# Minibinder substitutions against a bacterial Cupin 2 conserved barrel domain-containing protein

Target sequence: MAKSRGWKVARIEDVPPMEDSFTKGWHSIRWYFGIKGFGVNAITREKGEWLTKEHDEIKTDHQELFIILEGKAKFTLDGKEVMAPAGAMIFAEPKVKRAADALDTPTTMLIIGAPTNKKYTSQSWT

Starting binder sequence: SERRERIEEVAAKQFLAANGYDPDLVSPLQTFAKEVAPDRYEVAVINSDGDVAPFTADVTDEDVQ

This is the structural model for those sequences.
Amino acid sequence: MAKSRGWKVARIEDVPPMEDSFTKGWHSIRWYFGIKGFGVNAITREKGEWLTKEHDEIKTDHQELFIILEGKAKFTLDGKEVMAPAGAMIFAEPKVKRAADALDTPTTMLIIGAPTNKKYTSQSWT
Amino acid sequence: SERRERIEEVAAKQFLAANGYDPDLVSPLQTFAKEVAPDRYEVAVINSDGDVAPFTADVTDEDVQ
């Protein structure tokens, strides 16, 4: 049932993180708010753990923006290492191979994405 | 490792096929796998929307050659 007032306020820590061993600390913000217009999620990890596993977005044609909200990350962008402290914003066009690992405990990263040339259409697995 | 990456790719493709998705979507998936019995894996995939799907997959040596 949709909420009548049309708005909701929450903190990232209010979005229950996943507990499964692979995706521990993943905050499904898109699902939490029922967002249909873009992808948005966050991950909170410990030093040495992955933040985003190496991949590209060529097939989906998504641009992605990563924002470090707390801690520090090491990004690898088409093989180039970049250090990303809190406040850093990392933009990747679909063709870029991107990976990131946490360098501090905790490190929280916000992930935002949408297609370049078309309406956002969620794959919606559940 | 190369073998783990191949297992992840095979498991992700099995997931996509079983659910009627385009198999080329394997490339943007973040896929994780752990062997829990011979040729049997606990797997998780994250898609470009941030949806997470856990599942079990059977991946043999023949599948990953």
């Amino acid at each position: 049932m949709a909420k009548s007032r049309g708005w909701k306020v929450a903190r990232i820590e209010d979005v229950p993180p996943m507990e499964d061993s692979f995706t521990k600390g993943w905050h499904s913000i898109r699902w939490y708010f029922g967002i249909k217009g873009f992808g948005v999620n966050a991950i909170t990890r410990e030093k040495g753990e992955w933040l985003t596993k190496e991949h590209d977005e060529i097939k989906t044609d998504h641009q992605e923006l990563f924002i470090i909200l707390e801690g520090k990350a090491k990004f690898t962008l088409d093989g180039k290492e970049v250090m990303a402290p809190a406040g850093a914003m990392i933009f990747a066009e679909p063709k870029v191979k991107r990976a990131a690992d946490a360098l501090d405990t905790p490190t929280t990263m916000l992930i935002i994405g949408a297609p370049t040339n078309k309406k956002y259409t969620s794959q919606s697995w559940t | 490792s190369e073998r783990r990456e191949r297992i992840e790719e095979v498991a992700a493709k099995q997931f996509l096929a079983a659910n009627g998705y385009d198999p080329d979507l394997v490339s943007p998936l973040q896929t994780f796998a752990k062997e829990v019995a011979p040729d049997r894996y606990e797997v998780a995939v994250i898609n470009s929307d941030g949806d997470v799907a856990p599942f079990t997959a059977d991946v043999t040596d023949e599948d990953v050659q």

All structures and binding outcomes described here were computed, not measured.

## The binder's strands and the approach to strand 1

The binder variant p.Ile46Ala + p.Asn47Asp was predicted to be strongly detrimental relative to the starting design, which remained the reference (the best design so far). In strand 2, Ile46 had rested against target Thr23, Trp26 and Trp50, and Asn47 against target Gln123 and Trp125. The variant could not be placed reliably on the target. Stripping hydrophobic bulk from one tryptophan patch and putting a charge beside another were both plausible causes.

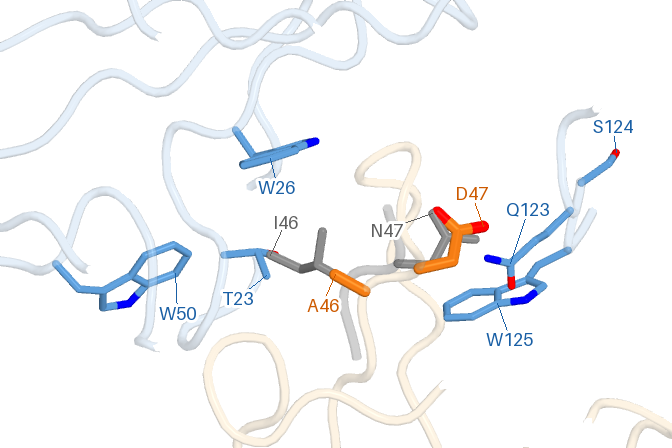
Close-up of p.Ile46Ala + p.Asn47Asp laid onto the earlier pose, with old side chains gray, new ones orange and target residues, including Trp26, Trp50 and Trp125, blue. These views use one predicted model apiece and draw its polar contacts as dashes; a bond that most other predictions lack is treated as absent in the text.

The predicted consequence of p.Pro28Lys + p.Phe32Leu + p.Ala53Val was greatly weakened binding, and the variant was dropped. Loop residue Pro28 had lain against target Glu57, Lys59 and Thr60, Phe32 in strand 1 against target Phe22, Trp50 and Lys53, and Ala53 in strand 3 against target Trp125. No dependable complex emerged. Repulsion near target Lys59, the missing aromatic ring or crowding at target Trp125 might each have contributed.

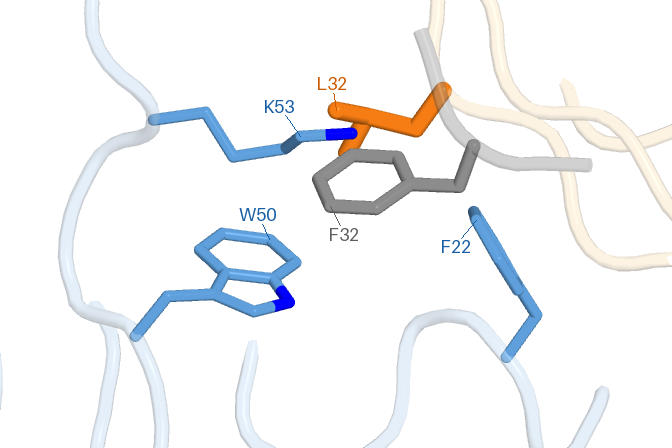
The p.Phe32Leu site with target Phe22, Trp50 and Lys53.

With p.Pro28Ser, affinity for the target was expected to increase, and this variant became the reference. Where proline had offered only packing, serine formed hydrogen bonds to the backbone and side chain of target Asp56. Binder Ser27 gained a main-chain hydrogen bond to the same residue, while binder Asp49 lost its packing against target Tyr120. Serine has a hydroxyl and a backbone NH that proline lacks, which probably suited this polar target loop.

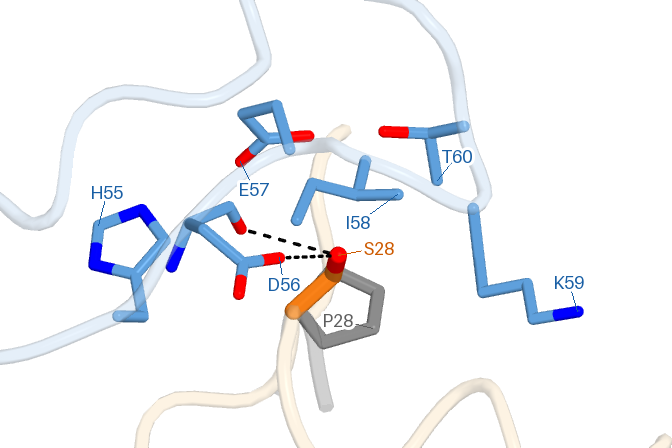
The p.Pro28Ser substitution beside target residues His55 to Thr60.

Once the binder acquired p.Leu25Gln + p.Gln30Leu, the modelled complex was far less stable, so neither substitution was kept. Leu25 in helix 2 had only grazed target Lys59 and Thr60. Gln30 in strand 1 had done more, hydrogen bonding to target Thr52 and the Lys53 backbone while lying against Lys53 and His55. Leucine's side chain cannot form such bonds, making position 30 the likelier cause, although there was no trustworthy structure to check.

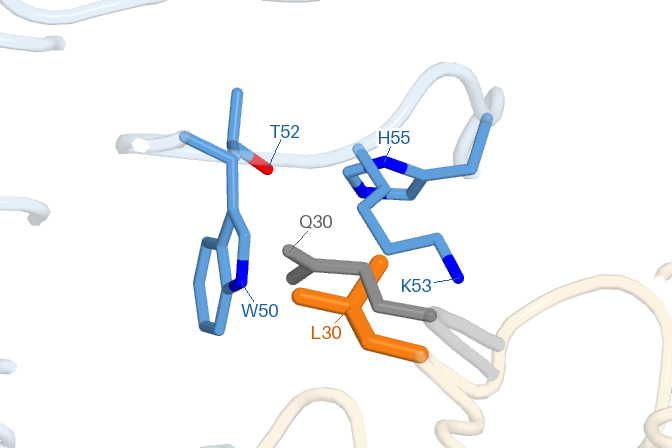
View of p.Gln30Leu among target Trp50, Thr52, Lys53 and His55.

The computed outcome of p.Asn47Pro for engagement of the target was a large loss, and the reference stood. Asn47 had contacted target Trp125, whereas the proline variant found no convincing binding position. Proline removes a backbone NH and restricts the main chain, so it may have distorted the end of strand 2 and the adjoining turn, which also met the target.

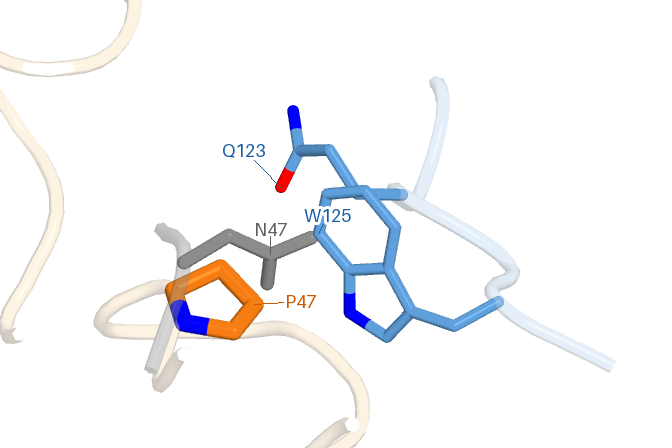
The p.Asn47Pro site next to target Gln123 and Trp125.

## The hairpin of strands 2 and 3 and its surroundings

The predicted verdict on p.Ala33Gly + p.Ser48His was unfavorable, and the pair was set aside. Position 33 in strand 1 only brushed target Phe22 with either residue. In the hairpin turn, His48 gave up serine's hydrogen bond to target Glu57, kept contact with Thr60, and reached His62, Gln123 and the Thr121 backbone. Elsewhere, the binder gained contacts along target Gln123 to Trp125, but its Ser27 and Ser28 lost hydrogen bonds to target Asp56. The bulky histidine may have shifted the binder, or glycine may have loosened the strand.

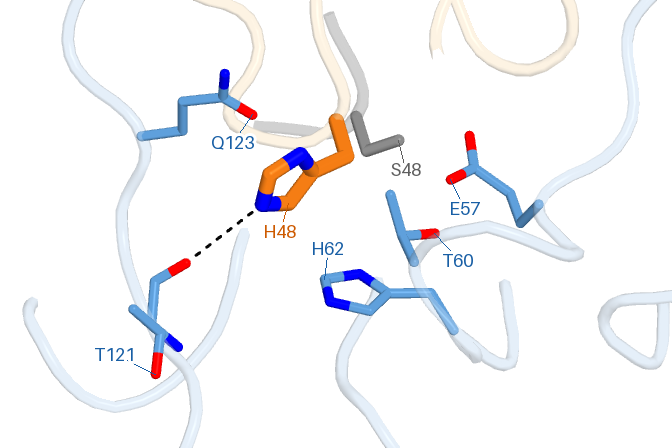
Close-up of p.Ser48His with target Glu57, Thr60, His62, Thr121 and Gln123.

Weakened binding was the computed consequence of p.Ala33His + p.Asp51Met + p.Val52Lys, which left the reference unchanged. Ala33 had been marginal to the interface. In strand 3, however, Asp51 had formed a salt bridge with target Arg30 and hydrogen bonds to Trp31 and the Ser124 and Trp125 backbone, while binder Val52 had leaned on target Met18 and Thr23. The variant's placement was uncertain. Removing a paired charge and adding another at a nonpolar contact both seemed poor chemical matches.

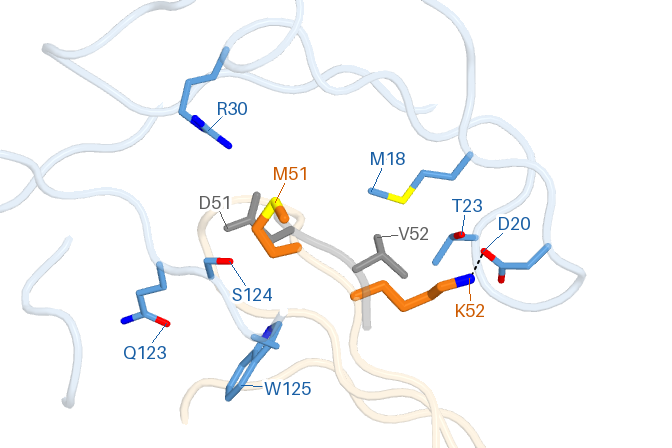
The p.Asp51Met + p.Val52Lys sites with target Met18, Thr23, Arg30 and Trp125.

With p.Pro54Leu, predicted affinity rose, and the substitution joined p.Pro28Ser in the reference. Pro54 in strand 3 had made no lasting contact, whereas leucine reached target Asp20. Packing also appeared between binder Ser28 and target Glu57, binder Glu42 and target Phe22, and binder Val52 and target Trp26, although hydrogen bonds to the target Asp56 side chain were lost. Besides adding surface, replacing proline may have allowed a more regular strand.

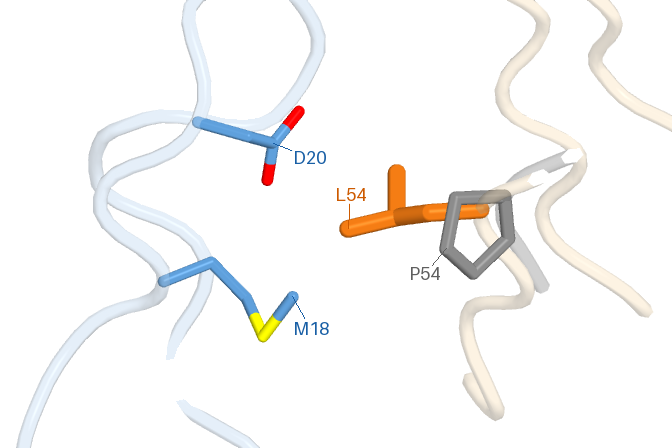
View of p.Pro54Leu near target Met18 and Asp20.

When the binder acquired p.Tyr21Lys, the complex was predicted to be about as stable as before, and the reference was retained. In the loop after helix 1, Tyr21 had rested on target Trp125, but lysine found no persistent partner. Binder Leu29 and Asp51 also lost their packing against that tryptophan. The contacts did not explain why these losses cost so little.

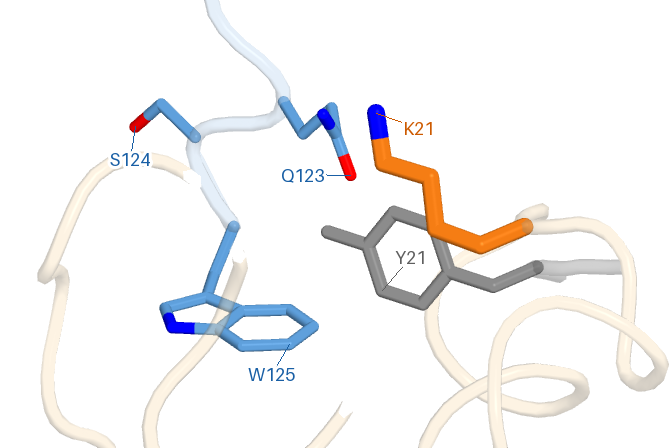
The p.Tyr21Lys substitution beside target Gln123, Ser124 and Trp125.

For engagement of the target, the modelled outcome of p.Tyr21Trp + p.Ala44Pro + p.Gly50Gln was a severe loss, and the variant was discarded. Trp21 failed to hold target Trp125, and Pro44 in strand 2 only skimmed target Phe22, where alanine had packed. Gly50, at the start of strand 3, had made a backbone hydrogen bond to target Trp26. Glutamine instead reached target Gly39, Val40, Asn41 and Ile111 and hydrogen bonded to Glu64, while binder Ser28, Glu42 and Ile46 lost contacts. A proline within the strand or a side chain at the glycine site may have strained the hairpin.

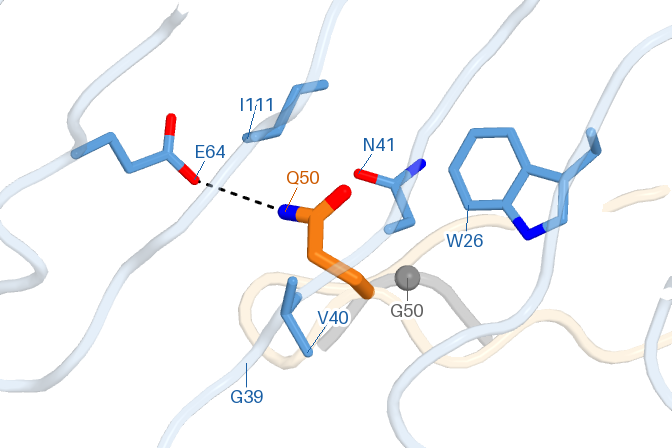
Close-up of p.Gly50Gln among target Trp26, Gly39, Val40, Asn41, Glu64 and Ile111.

The p.Ser48Val variant was predicted to be essentially inconsequential and was not adopted. Ser48 had hydrogen bonded to target Glu57 and touched Thr60, whereas valine sat against Glu57, Thr60 and His62. The broader packing apparently made up for the missing hydroxyl in the turn.

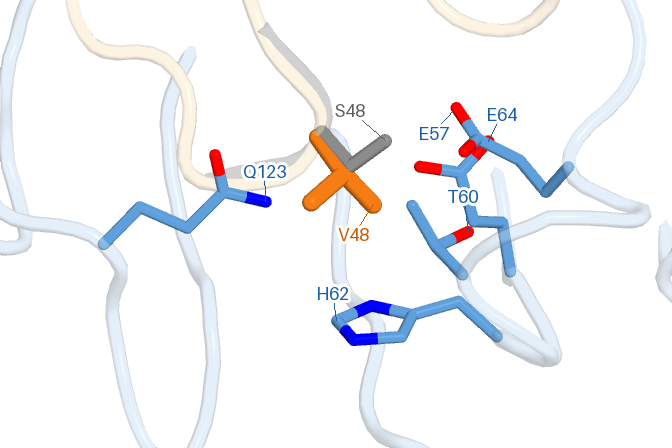
The p.Ser48Val site with target Glu57, Thr60 and His62.

## The flanks of strand 3 and the residues around target Trp125

The expected consequence of p.Phe15Tyr + p.Leu54Glu was weaker binding, so the reference stayed. Position 15 in helix 1 contacted target Trp125 with either ring. Glu54 lost leucine's packing against target Asp20 and only grazed Ser21 and Thr23. Binder Glu42 and Asp51 also lost packing against target Phe22 and Trp125, respectively. Repulsion between the new glutamate and target Asp20 was a reasonable explanation, though a cost from the tyrosine could not be excluded.

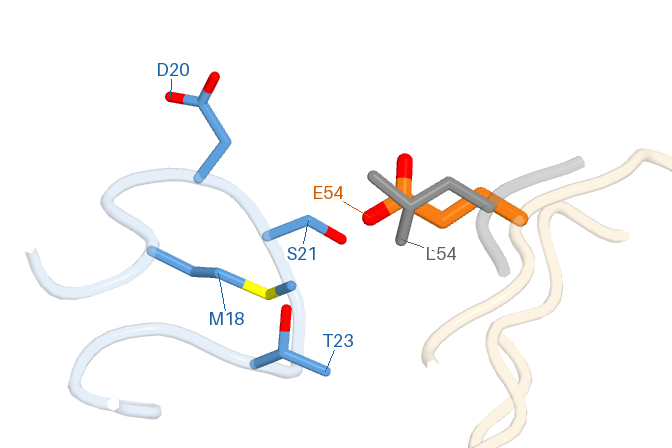
View of p.Leu54Glu with target Met18, Asp20, Ser21 and Thr23.

In the case of p.Val45Leu + p.Asp49Tyr + p.Asp51Glu, computed affinity decreased, and none was carried forward. Position 45 in strand 2 stayed against target Trp125. In the turn, Tyr49 spread over target His62 and Tyr120 to Ser122 and kept the backbone bond to Asn41, but lost aspartate's hydrogen bonds to Arg30, Tyr120 and Gln123. Binder Glu51 preserved the salt bridge to target Arg30 but no longer bonded to Trp31. The larger residues may have disturbed a polar network better fitted by short aspartates.

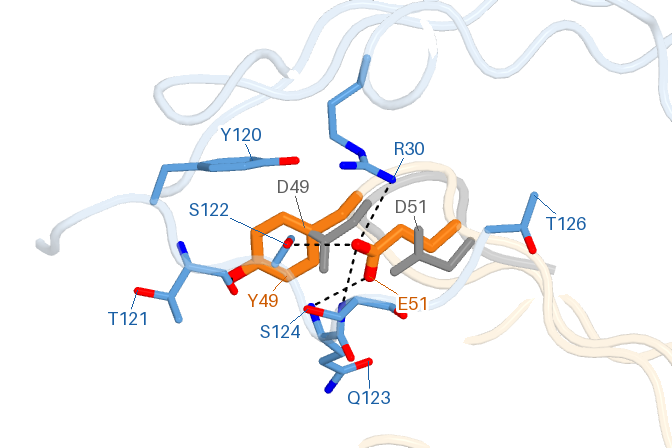
The p.Asp49Tyr + p.Asp51Glu sites beside target Arg30 and Tyr120 to Ser124.

With the binder carrying p.Val45Ile, the modelled complex was about as stable as the reference, which kept its valine. Both side chains lay against target Trp125, although the variant lost the contact between binder Val52 and target Thr23. Valine and isoleucine are both β-branched and well suited to strands, and the extra carbon seemed to offer nothing here.

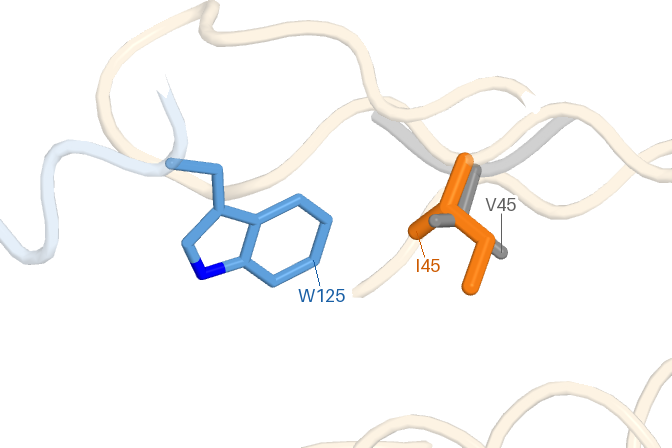
Close-up of p.Val45Ile and target Trp125.

The predicted outcome of p.Ser48Val + p.Val52Ile for target engagement was an improvement, and both entered the reference. Val48 again traded a hydrogen bond for packing against target Glu57, Thr60 and His62. Ile52 met the same target residues as valine had: Met18, Thr23 and Trp26. Because p.Ser48Val alone had been neutral in this background, the gain probably came from isoleucine filling that patch more fully, either independently or together with Val48.

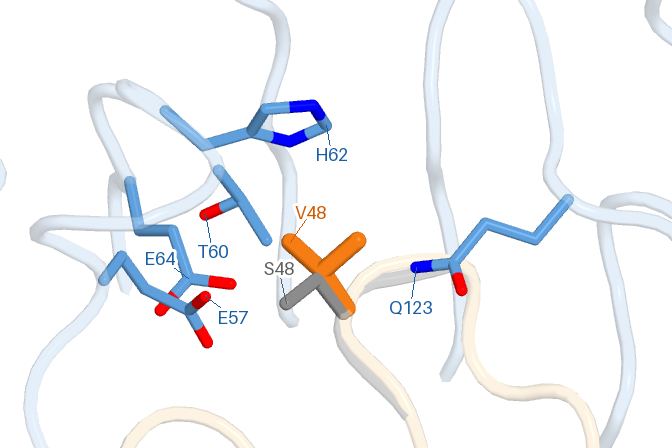
The p.Ser48Val substitution among target Glu57, Thr60, His62, Glu64 and Gln123.

For p.Ser27Thr, the computed verdict was little or no effect, and the reference was unchanged. In helix 2, serine and threonine alike made only glancing contact with target His55, Asp56 and Lys59. The added methyl group presumably had little to engage at this edge of the interface.

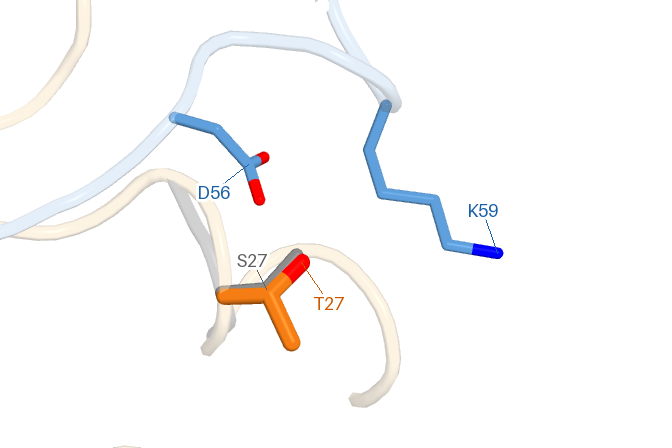
View of p.Ser27Thr near target Asp56 and Lys59.

As a consequence of p.Asp51Gln, predicted binding weakened, and aspartate was kept. Asp51 had paired with target Arg30, hydrogen bonded to Trp31 and rested against Trp125. Glutamine gave these up for packing against target Gln123 and a hydrogen bond to its backbone, and binder Asp49 lost its backbone bond to target Arg30. Made in isolation, this substitution offered the clearest sign that position 51 benefited from a short, negatively charged side chain.

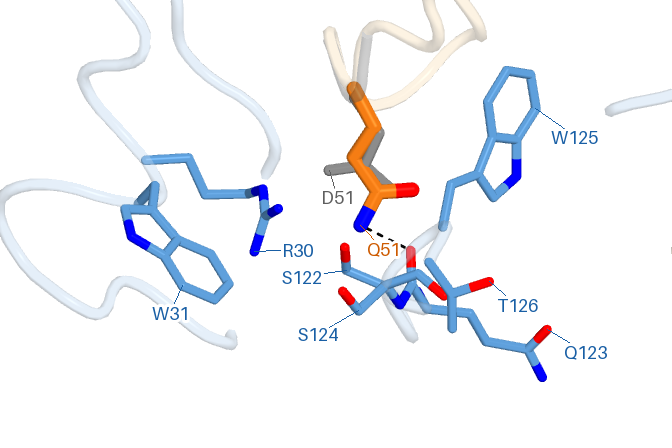
The p.Asp51Gln site with target Arg30, Trp31, Gln123 and Trp125.

With p.Tyr21Lys + p.Ser27Thr + p.Leu29Met, affinity was predicted to increase, and the variant became the reference. Lys21 kept tyrosine's contact with target Trp125 and added a hydrogen bond to the Ser124 backbone. Binder Thr27 remained peripheral, and loop residue Met29 lay against target Trp125 as leucine had. Binder Asn19 also reached that tryptophan, and binder Asp49 gained a hydrogen bond to target Ser122. The lysine and threonine had each been neutral alone, the former in an earlier reference. Flexible methionine may therefore have helped the group settle around the ring, but it was never tested separately.

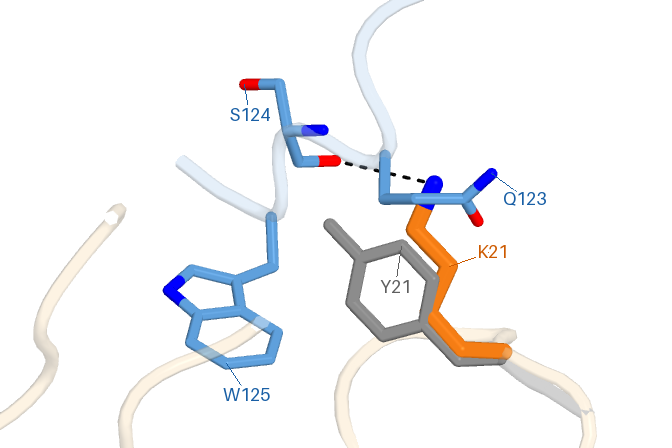
Close-up of p.Tyr21Lys with target Gln123, Ser124 and Trp125.

## The whole interface

The best design overall carried p.Tyr21Lys + p.Ser27Thr + p.Pro28Ser + p.Leu29Met + p.Ser48Val + p.Val52Ile + p.Pro54Leu. It was predicted to bind far better than the starting design, and its interface was modelled with confidence.

Final binder sequence: SERRERIEEVAAKQFLAANGKDPDLVTSMQTFAKEVAPDRYEVAVINVDGDIALFTADVTDEDVQ

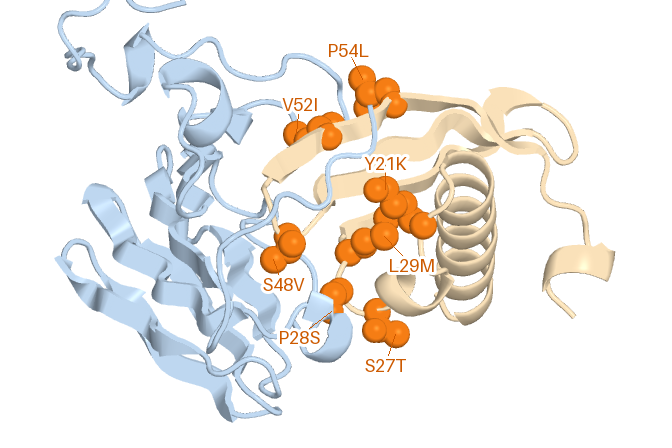
The whole final complex, with the target pale blue, the binder pale orange and the side chains that differ from the start as orange spheres.

The predictions favored a binder hairpin with a compact, polar center and hydrophobic flanks. At the center, Asp49 and Asp51 engaged a target network of Arg30, Trp31, Asn41 and Tyr120, while the backbone of binder Gly50 bonded to target Trp26. On the flanks, Ile46 and Ile52 together covered target Met18, Thr23, Trp26 and Trp50. Leucine was preferred to proline at binder position 54, and position 48 accepted either serine or valine.

Outside the hairpin, the favored design placed a small hydrogen-bonding residue at position 28 beside target Asp56, glutamine at 30 against target Thr52 and Lys53, and an aromatic ring at 32 against target Phe22 and Trp50. It surrounded target Trp125 with binder Phe15, Asn19, Lys21, Met29, Val45, Asn47 and Ala53, with some latitude at positions 21, 29 and 45.

The clearest things to avoid, according to the predictions, were proline at binder position 47 and loss of the charge at 51. Variants that shrank Ile46 or Phe32, made position 30 nonpolar, enlarged Asp49 or Gly50, or put a charge at 52 or 54 were also disfavored, though these substitutions were only seen alongside others.